# Mutational analysis of an antibody Fv against a magnesium transporter

A lone arginine stands out on the face of the target studied here, its positive charge set among β-strands rich in valine and aromatic side chains. The target is a magnesium transporter from Verrucomicrobiales, possibly represented by a single domain, and the binder is an antibody Fv made of a VH and a VL chain. Structures and outcomes alike are computed: each verdict rests on a predicted interface, not on a measured affinity.

Target sequence: MPSLEAPSDKPYPFVYFITIKNNSNQKVKIFGRKWILTSKDGQKLVVEGEGVVGQFPEILAGEEFNYNSYHVISCDSQVGGAFFGETNNGIPIYTKIPSFELTIPKWA

Starting binder: VH: QVQLVQSGAEVKKPGSSVKVSCKASGGSFSSDDHMISWVRQAPGQGLEWMGGITPYIDITNYAQKFQGRVTITADESTSTAYMELSSLRSEDTAVYYCARDAGNFSFYVWGQGTTVTVSS VL: DIQMTQSPSSVSTSVGDRVTITCRASQDIYTALAWYQQKPGKAPKLLIYDASNLFSGVPSRFSGSGSGTDFTLTISTLQPEDFATYYCQQGISLPLTFGGGTKVDIK

In silico complex, binder last:
Amino acid sequence: MPSLEAPSDKPYPFVYFITIKNNSNQKVKIFGRKWILTSKDGQKLVVEGEGVVGQFPEILAGEEFNYNSYHVISCDSQVGGAFFGETNNGIPIYTKIPSFELTIPKWA
Amino acid sequence: QVQLVQSGAEVKKPGSSVKVSCKASGGSFSSDDHMISWVRQAPGQGLEWMGGITPYIDITNYAQKFQGRVTITADESTSTAYMELSSLRSEDTAVYYCARDAGNFSFYVWGQGTTVTVSS
Amino acid sequence: DIQMTQSPSSVSTSVGDRVTITCRASQDIYTALAWYQQKPGKAPKLLIYDASNLFSGVPSRFSGSGSGTDFTLTISTLQPEDFATYYCQQGISLPLTFGGGTKVDIK
């Protein structure tokens, strides 16, 4: 591939697809999430918010909620995060998301 | 519940510029890295994405068609985004919307639209 | 750029009818597809996100299906307030692109 003058570090939105599966025997309501993006240079960006995709999903026992989302990054990053919620009995829950990597497409 | 309120209608001459504002009310820009987008609709036509800004990190993205003519900015202190379109032509006559997605490029909040008419 | 081809461009129909609108993407967009309703003089209103998820407050007579390149919006029992123009939109890559629209008119 020829080398291009196009910016290789230009900010790019990466779309990802998430499945939240309720493996418990109780209904779960998700009320927030937190994402931590760690760039290759060690800088951290913390993104947190109420709800998921503008909603507060209630996931019945054994069921799942599927959605997509994006993050805008300016350099290669490692992504981790968590969802926060509660059971129908008010017991707090926290579910960590396995880390994954976002790599800005490049032409070299 | 967030609402987006846009500036009023404008009548412009070819070759001039227009700057449309979009103010979030009932809330401010969040700590999410979600984009505020500008979408236009010419009379009797469909919807066309022009670009957007992610205010939390101050990053803009533009559709190639508008690259060089459009400038999108945001002022987090006033929770207001702006879109400026320069070198206006008659085919730029349209309703201009700002819209906010919920982190999935699905626009769940739209401004009321700003009619821009370009005529000589 | 990803082209979104929507069909039909218009449909004449009656209250109570089942209406089906299709949308085809020029390349794989997985499930990153939204459906909007727009009435004259109004901003679009989100109906469906992620191909099949009903947005809050949207009546259950609206449903979406599909993945990859072929998607469908269905109105199971058309109501008088459903006469409008409908748009699909891909959300997988920039520039974001919309289908050409489907006008649903009273017969």

Residues are numbered sequentially along each chain. The arginine is the target's R33, which forms a modelled salt bridge with VH D32 in CDR-H1. CDR-H3 lies against the target's Y70, and the VL covers F17 and the loop around Q55. Each mutant is compared with the running best, which changes only when a mutant is predicted to be better.

## 1. VH D32Q with VL N53Y

Introducing VH D32Q and VL N53Y into the binder is predicted to lower its affinity for the target, so the running best stays. D32 pairs its charge with the target's R33, while N53, in CDR-L2, hydrogen-bonds through its side chain to the backbone of N66. Neither new residue is placed reliably by the model. Q is polar but uncharged, so it probably gives up the charge pairing without an equivalent return; the share due to N53Y is unknown.

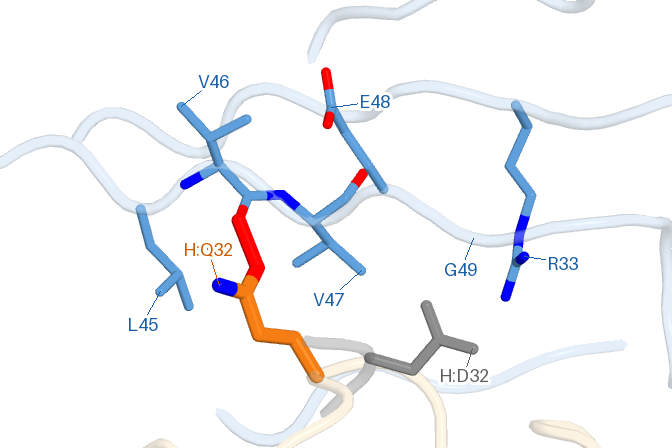
Close-up of VH D32Q, with the old side chain in gray, the new one in orange and target residues, including R33 and E48, in blue. In every panel, a dashed line is a polar contact in that particular model; the description keeps to bonds found in a majority of the models.

## 2. VL S93K

The interaction made by the VL S93K variant is predicted to keep roughly the strength of the running best, and the mutation is not carried forward. S93 sits in CDR-L3 but has no lasting contact with the target, and K93 finds none either. A side chain pointing at nothing probably has little to gain or lose, even when it acquires a charge.

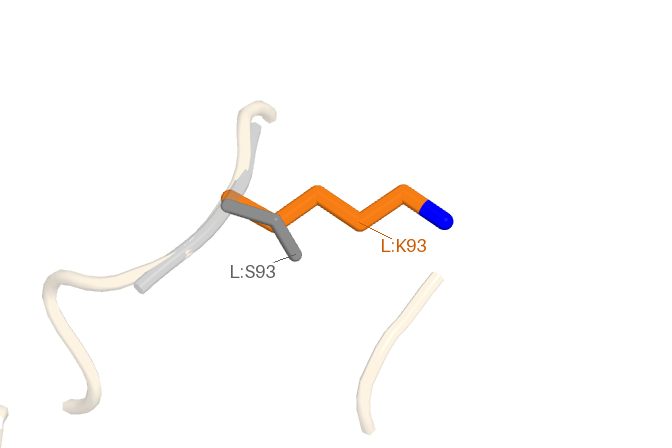
Close-up of VL S93K, with no target residue near enough to be drawn.

## 3. VH Y56R

Predicted binding of the binder after VH Y56R is about on par with that of the running best, which is retained. In CDR-H2, Y56 packs against the target's L45 and its side chain hydrogen-bonds to the backbone of V46. R56 keeps the hydrogen bond but loses the packing, and the neighboring VH I57 also lets go of L45. The preserved polar contact may offset the lost hydrophobic one.

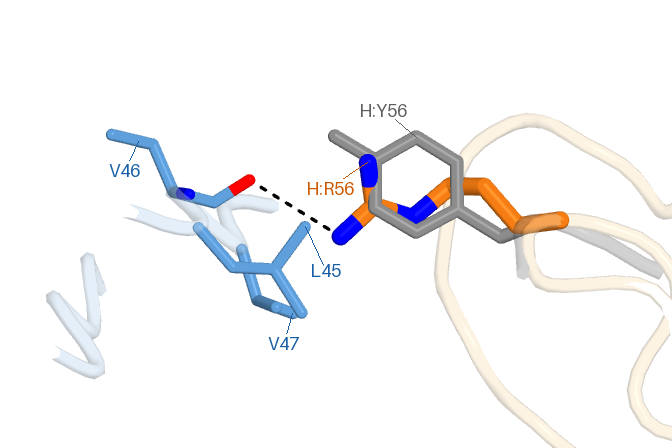
Close-up of VH Y56R beside the target's L45, V46 and V47.

## 4. VH A102V

Binding-wise, the VH A102V variant is predicted to be more or less unchanged, and A102 stays in the running best. This CDR-H3 residue packs on the target's V53, and V102 does the same with a slightly larger hydrophobic side chain. Elsewhere, VH S31 loses its hydrogen bond to the backbone of E48. The extra bulk seems to be tolerated rather than rewarded.

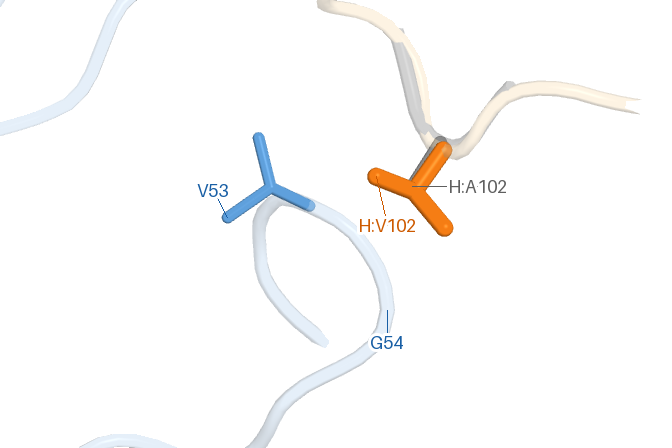
Close-up of VH A102V near the target's V53 and G54.

## 5. VH I57L

VH I57L is worth a look, because it hardly moves predicted binding to the target; the running best is kept. I57, in CDR-H2, packs on the target's L45 and V72, and L57 touches the same pair. The two side chains are equally hydrophobic and nearly equal in size, which probably explains why the exchange is neutral.

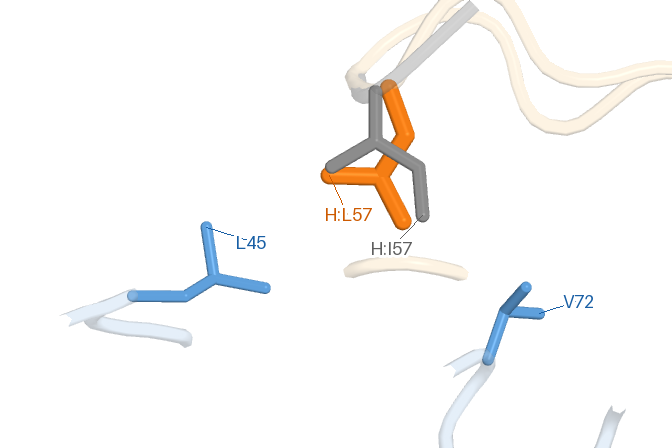
Close-up of VH I57L against the target's L45 and V72.

## 6. VH D101Y with VL I92L

Binding was evaluated computationally for VH D101Y with VL I92L, which hurt it badly, and neither mutation is kept. D101, in CDR-H3, both hydrogen-bonds to and packs on the target's Y70. I92, in CDR-L3, packs on V15 and F17. The model places neither replacement with confidence. Y is much larger than D and carries no charge, so it may not fit D101's place, but the pair leaves the blame undivided.

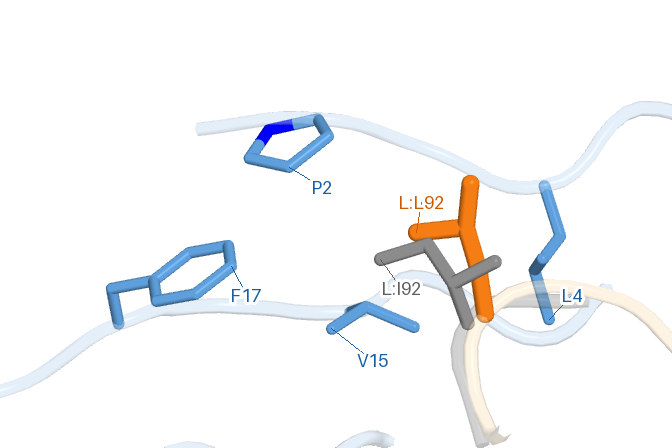
Close-up of VL I92L near the target's V15 and F17.

## 7. VL Y30K with VL F55W

Introducing VL Y30K and VL F55W into the binder is predicted to raise its affinity for the target, and both become part of the running best. K30, in CDR-L1, still packs on the target's F17, as Y30 did. In CDR-L2, F55 packs on Q55 alone, whereas W55 reaches G54 as well. The larger aromatic surface of W may help, although the mutations were not separated. The gain comes despite the loss of side-chain hydrogen bonds from VH S31 to E48's backbone and from VL Y49 to Q55.

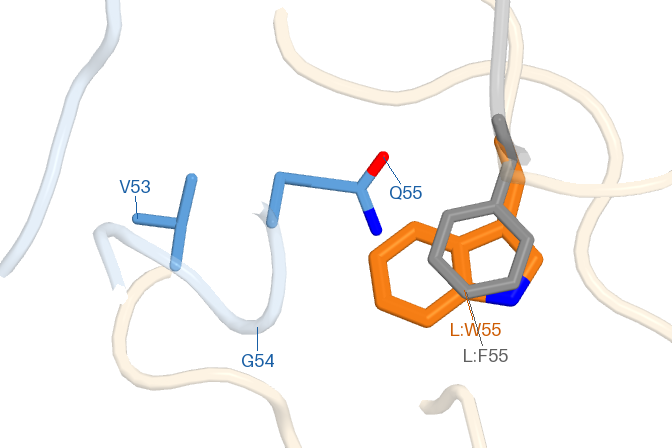
Close-up of VL F55W over the target's V53, G54 and Q55.

## 8. VL G91N with VL I92S

The interaction made by the VL G91N and I92S variant is predicted to lose strength against the running best, which stands. Both positions lie in CDR-L3. G91 only grazes the target's V15, and N91 adds no more than a marginal touch on N68. I92 packs on V15 and F17, but S92 keeps just a faint contact with V15. Replacing a hydrophobic side chain with a small polar one on this greasy patch is a likely cause.

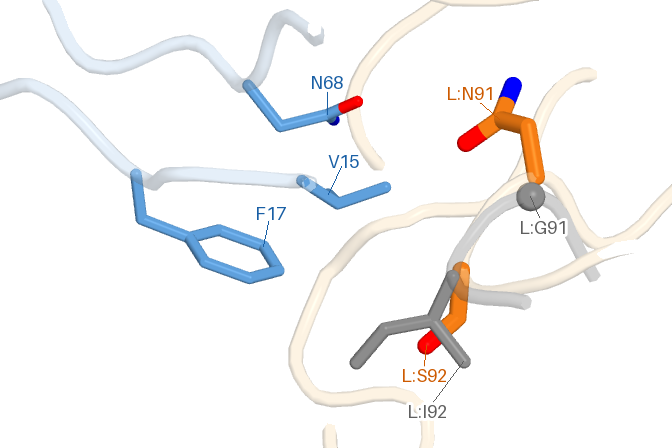
Close-up of VL G91N and I92S around the target's V15, F17 and N68.

## 9. VL Y49N with VL L94K

Binding of the binder after VL Y49N and VL L94K is predicted to be worse than that of the running best, so neither is adopted. Y49, a framework residue, packs on the target's V53 and Q55; N49 has no steady contact. In CDR-L3, K94 retains L94's packing on P13 and adds a side-chain hydrogen bond to the backbone of P11. Losing the aromatic surface at 49 may outweigh that addition, though contacts from VH N61, VH A102 and VL A32 disappear too.

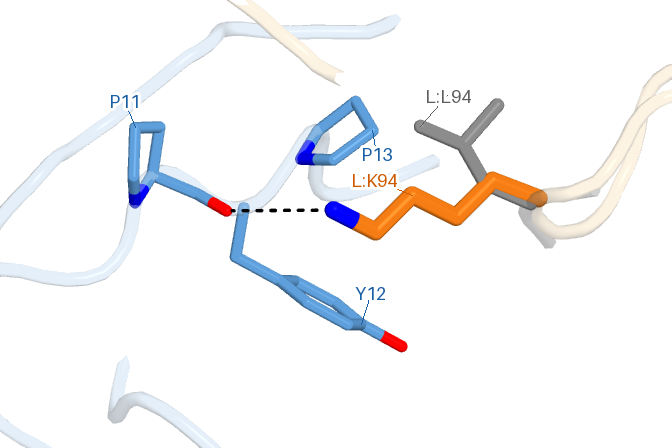
Close-up of VL L94K beside the target's P11, Y12 and P13.

## 10. VH Y56F, D101F and F105Y with VL I29V

Binding-wise, the variant carrying VH Y56F, D101F and F105Y with VL I29V is predicted to be greatly impaired, and the running best is unchanged. Y56 contacts L45 and V46, D101 contacts Y70, and F105 packs on P13, V15 and Y70; VL I29 only brushes F17. None of the new side chains has a dependable modelled position. F at 101 cannot supply D's charge or hydrogen bond, a plausible factor among several.

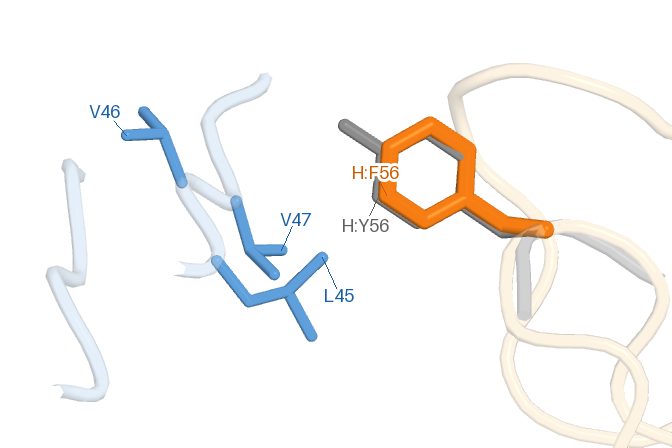
Close-up of VH Y56F laid onto the earlier design's pose, near the target's L45, V46 and V47.

## 11. VH H34Y, Y56R and I59L with VL S93V

The combination of VH H34Y, Y56R and I59L with VL S93V is worth a look, because it is predicted to improve binding to the target; all four enter the running best. In CDR-H1, H34 merely grazes R33 and Y70, while Y34 hydrogen-bonds to R33 and packs on Y70. In CDR-H2, R56 loses Y56's contacts, and L59 keeps I59's packing on P11 but not on V72. V93 has no steady contact. Y34's added aromatic surface may contribute, but no mutation can be credited alone.

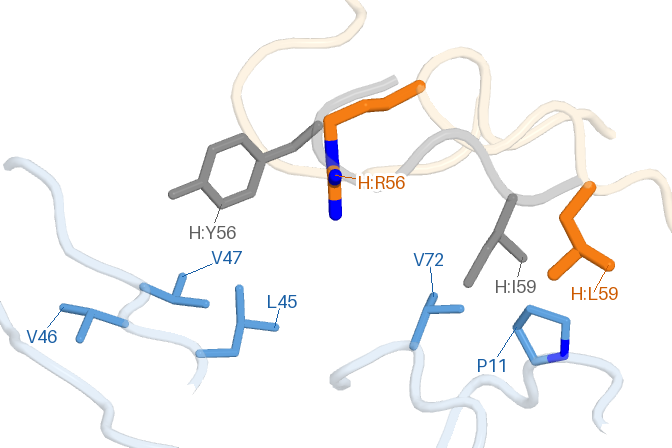
Close-up of VH Y56R and I59L near the target's P11, L45 and V72.

## 12. VL S56R

Binding was evaluated by prediction for VL S56R, which neither helped nor hurt to any clear degree, so S56 remains. This CDR-L2 residue uses its backbone to hydrogen-bond to the target's Q55. R56 instead uses its side chain to reach the backbone of G54. One hydrogen bond replaces another, which may be why little changes.

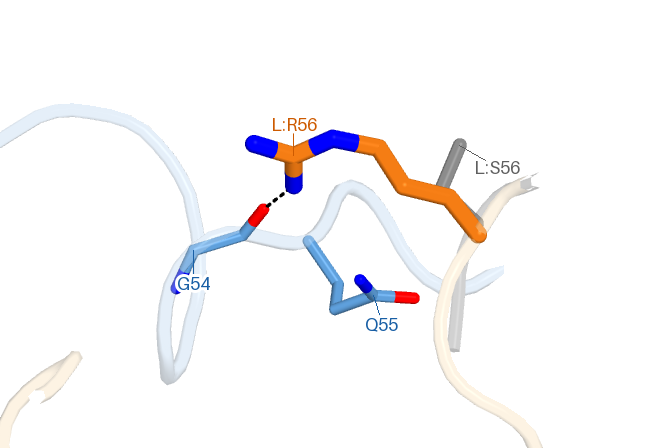
Close-up of VL S56R beside the target's G54 and Q55.

## 13. VH D33T, D101S and G103N with VL W55F

Introducing VH D33T, D101S and G103N with VL W55F is predicted to lower the binder's affinity for the target sharply, and none is retained. S101 loses D101's contacts with Y70, and F55 gives up W55's packing on G54. N103 keeps G103's backbone hydrogen bonds to S69 and Y70 and adds a side-chain one to the backbone of V53. T33, like D33, has only slight contact. The loss of D101's charged side chain may matter, but the set cannot be untangled.

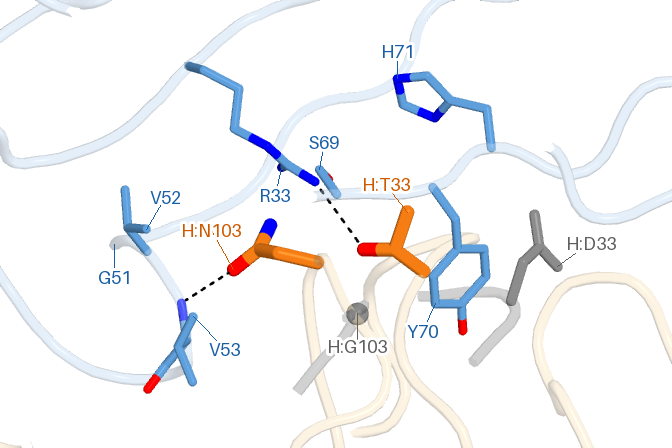
Close-up of VH D33T and G103N around the target's V53, S69 and Y70.

## 14. VH G103S

The interaction made by the VH G103S variant is predicted to gain strength over the running best, and S103 is carried forward. Here the mutation stands alone, so the gain belongs to it. S103 preserves the backbone hydrogen bonds from CDR-H3 to the target's S69 and Y70. In CDR-H1, S31 regains contact with E48 and D32 its salt bridge with R33, while Y34 lets go of R33 and Y70. S is small and polar, which probably suits this tight, polar spot, but the local contacts alone do not explain the gain.

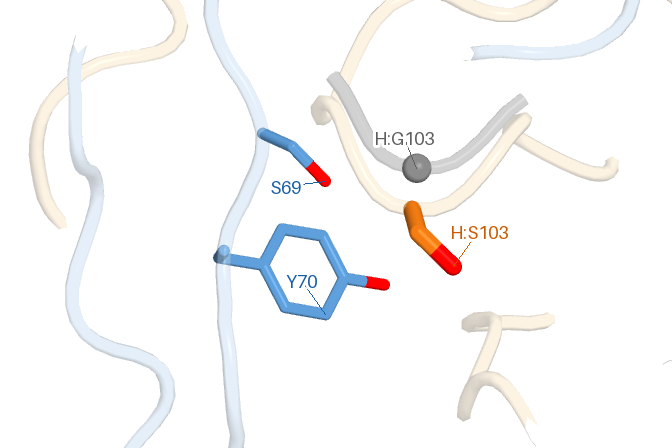
Close-up of VH G103S beside the target's S69 and Y70.

## 15. VH D101M with VH S103V

Predicted binding of the binder after VH D101M and S103V is far worse than that of the running best, which is kept. D101 holds Y70 by a hydrogen bond and packing, and S103 joins S69 and Y70 through its backbone. Neither M101 nor V103 is confidently placed. Both replacements are nonpolar, so they probably suit this hydrogen-bonded stretch poorly.

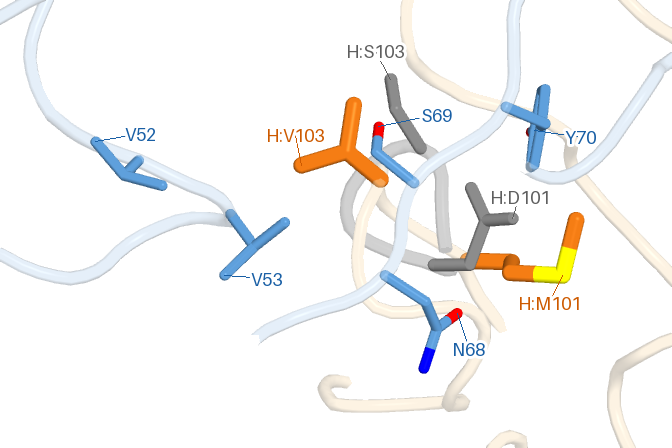
Close-up of VH D101M and S103V laid onto the earlier design's pose, near the target's S69 and Y70.

## 16. VH D32N with VL D50E

Binding-wise, the VH D32N and VL D50E variant is predicted to be severely impaired, and both aspartates stay. N32 still hydrogen-bonds to R33 and packs on V47, but the salt bridge is gone. In CDR-L2, E50 keeps its contacts with Y67 and N68 and adds packing on N66. Loss of charge at 32 is a possible cause, yet the contacts do not account for so large a drop.

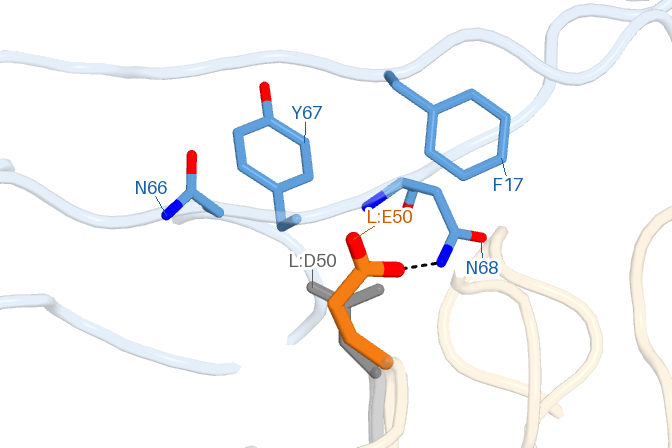
Close-up of VL D50E near the target's N66, Y67 and N68.

## 17. VL K30F with VL W55E

VL K30F with VL W55E is worth a look, because it is predicted to impair binding to the target, leaving the running best in place. F30 packs on F17 just as K30 does. E55 exchanges W55's packing on G54 and Q55 for a hydrogen bond to Q55. The lost aromatic surface at 55 is the likelier reason, though the mutations were made together.

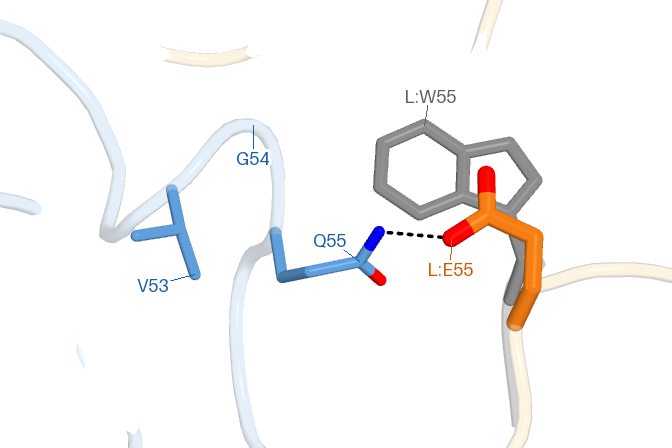
Close-up of VL W55E beside the target's V53, G54 and Q55.

## 18. VH D32F with VH P55L

Binding was evaluated by prediction for VH D32F with VH P55L, which helped, and both mutations join the running best. F32 abandons the salt bridge but packs broadly on R33, W35, V47, E48 and G49. Neither P55 nor L55, in CDR-H2, has a steady contact. Nearby, D33 and R56 gain side-chain hydrogen bonds to the backbone of V72. The broad aromatic surface probably compensates for the lost charge, although P55L was not tested apart.

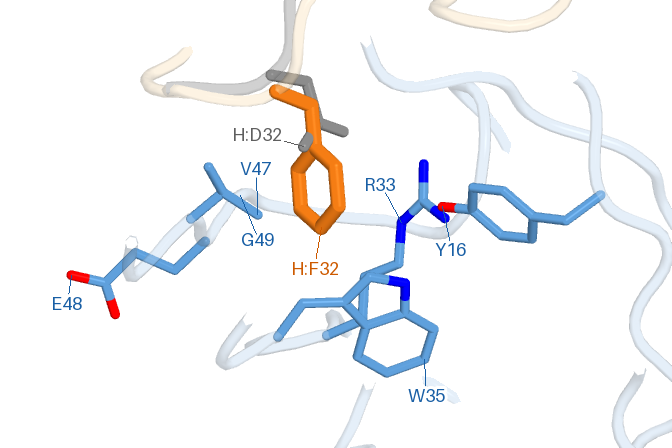
Close-up of VH D32F among the target's R33, W35, V47 and E48.

## The final design

This last mutant is the overall best, and it is predicted to be far better than the starting binder. It carries VH D32F, H34Y, P55L, Y56R, I59L and G103S with VL Y30K, F55W and S93V.

Final binder: VH: QVQLVQSGAEVKKPGSSVKVSCKASGGSFSSFDYMISWVRQAPGQGLEWMGGITLRIDLTNYAQKFQGRVTITADESTSTAYMELSSLRSEDTAVYYCARDASNFSFYVWGQGTTVTVSS VL: DIQMTQSPSSVSTSVGDRVTITCRASQDIKTALAWYQQKPGKAPKLLIYDASNLWSGVPSRFSGSGSGTDFTLTISTLQPEDFATYYCQQGIVLPLTFGGGTKVDIK

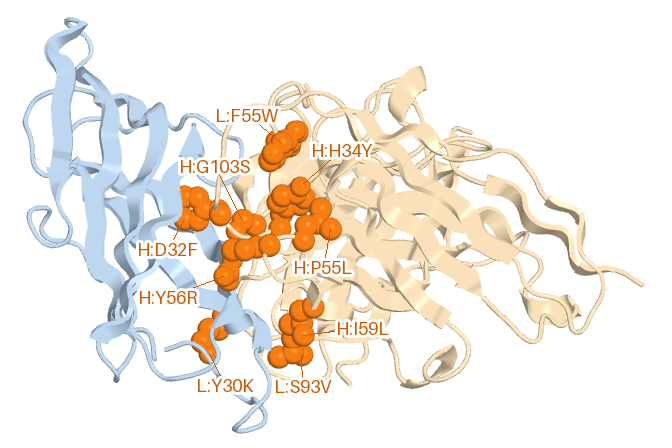
The whole final complex, with the target in pale blue, the binder in pale orange and the side chains that differ from the start as orange spheres.

## What this target wants from a binder

The predictions favor a broad aromatic side chain at VH 32, spread over R33 and the neighboring strand. D can pair with R33 there, but the uncharged polar residues Q and N appear only in weakened mutants. In CDR-H3, D101 is best left alone: every mutant that replaces it is predicted to be far worse, though always alongside other mutations. Position 103 favors small, polar S, whose side chain also hydrogen-bonds to S69 and Y70's backbone in the final model; N and V appear only in failing combinations.

On the VL side, the predictions favor a large aromatic W at 55 against G54 and Q55, a hydrophobic I at 92 against F17, and Y at the framework position 49, each with the doubt that comes from combined mutations. VL 30 accepts K, which still packs on F17. VH 57 and 102 need modest hydrophobic side chains and tolerate close relatives. VH 56 can be R, which is neutral alone and later reaches H71 and V72. Effort spent on VL 93, which lacks steady contact, promises little. The main things to avoid are removing D101 and trading hydrophobic or aromatic contact surface for small polar groups.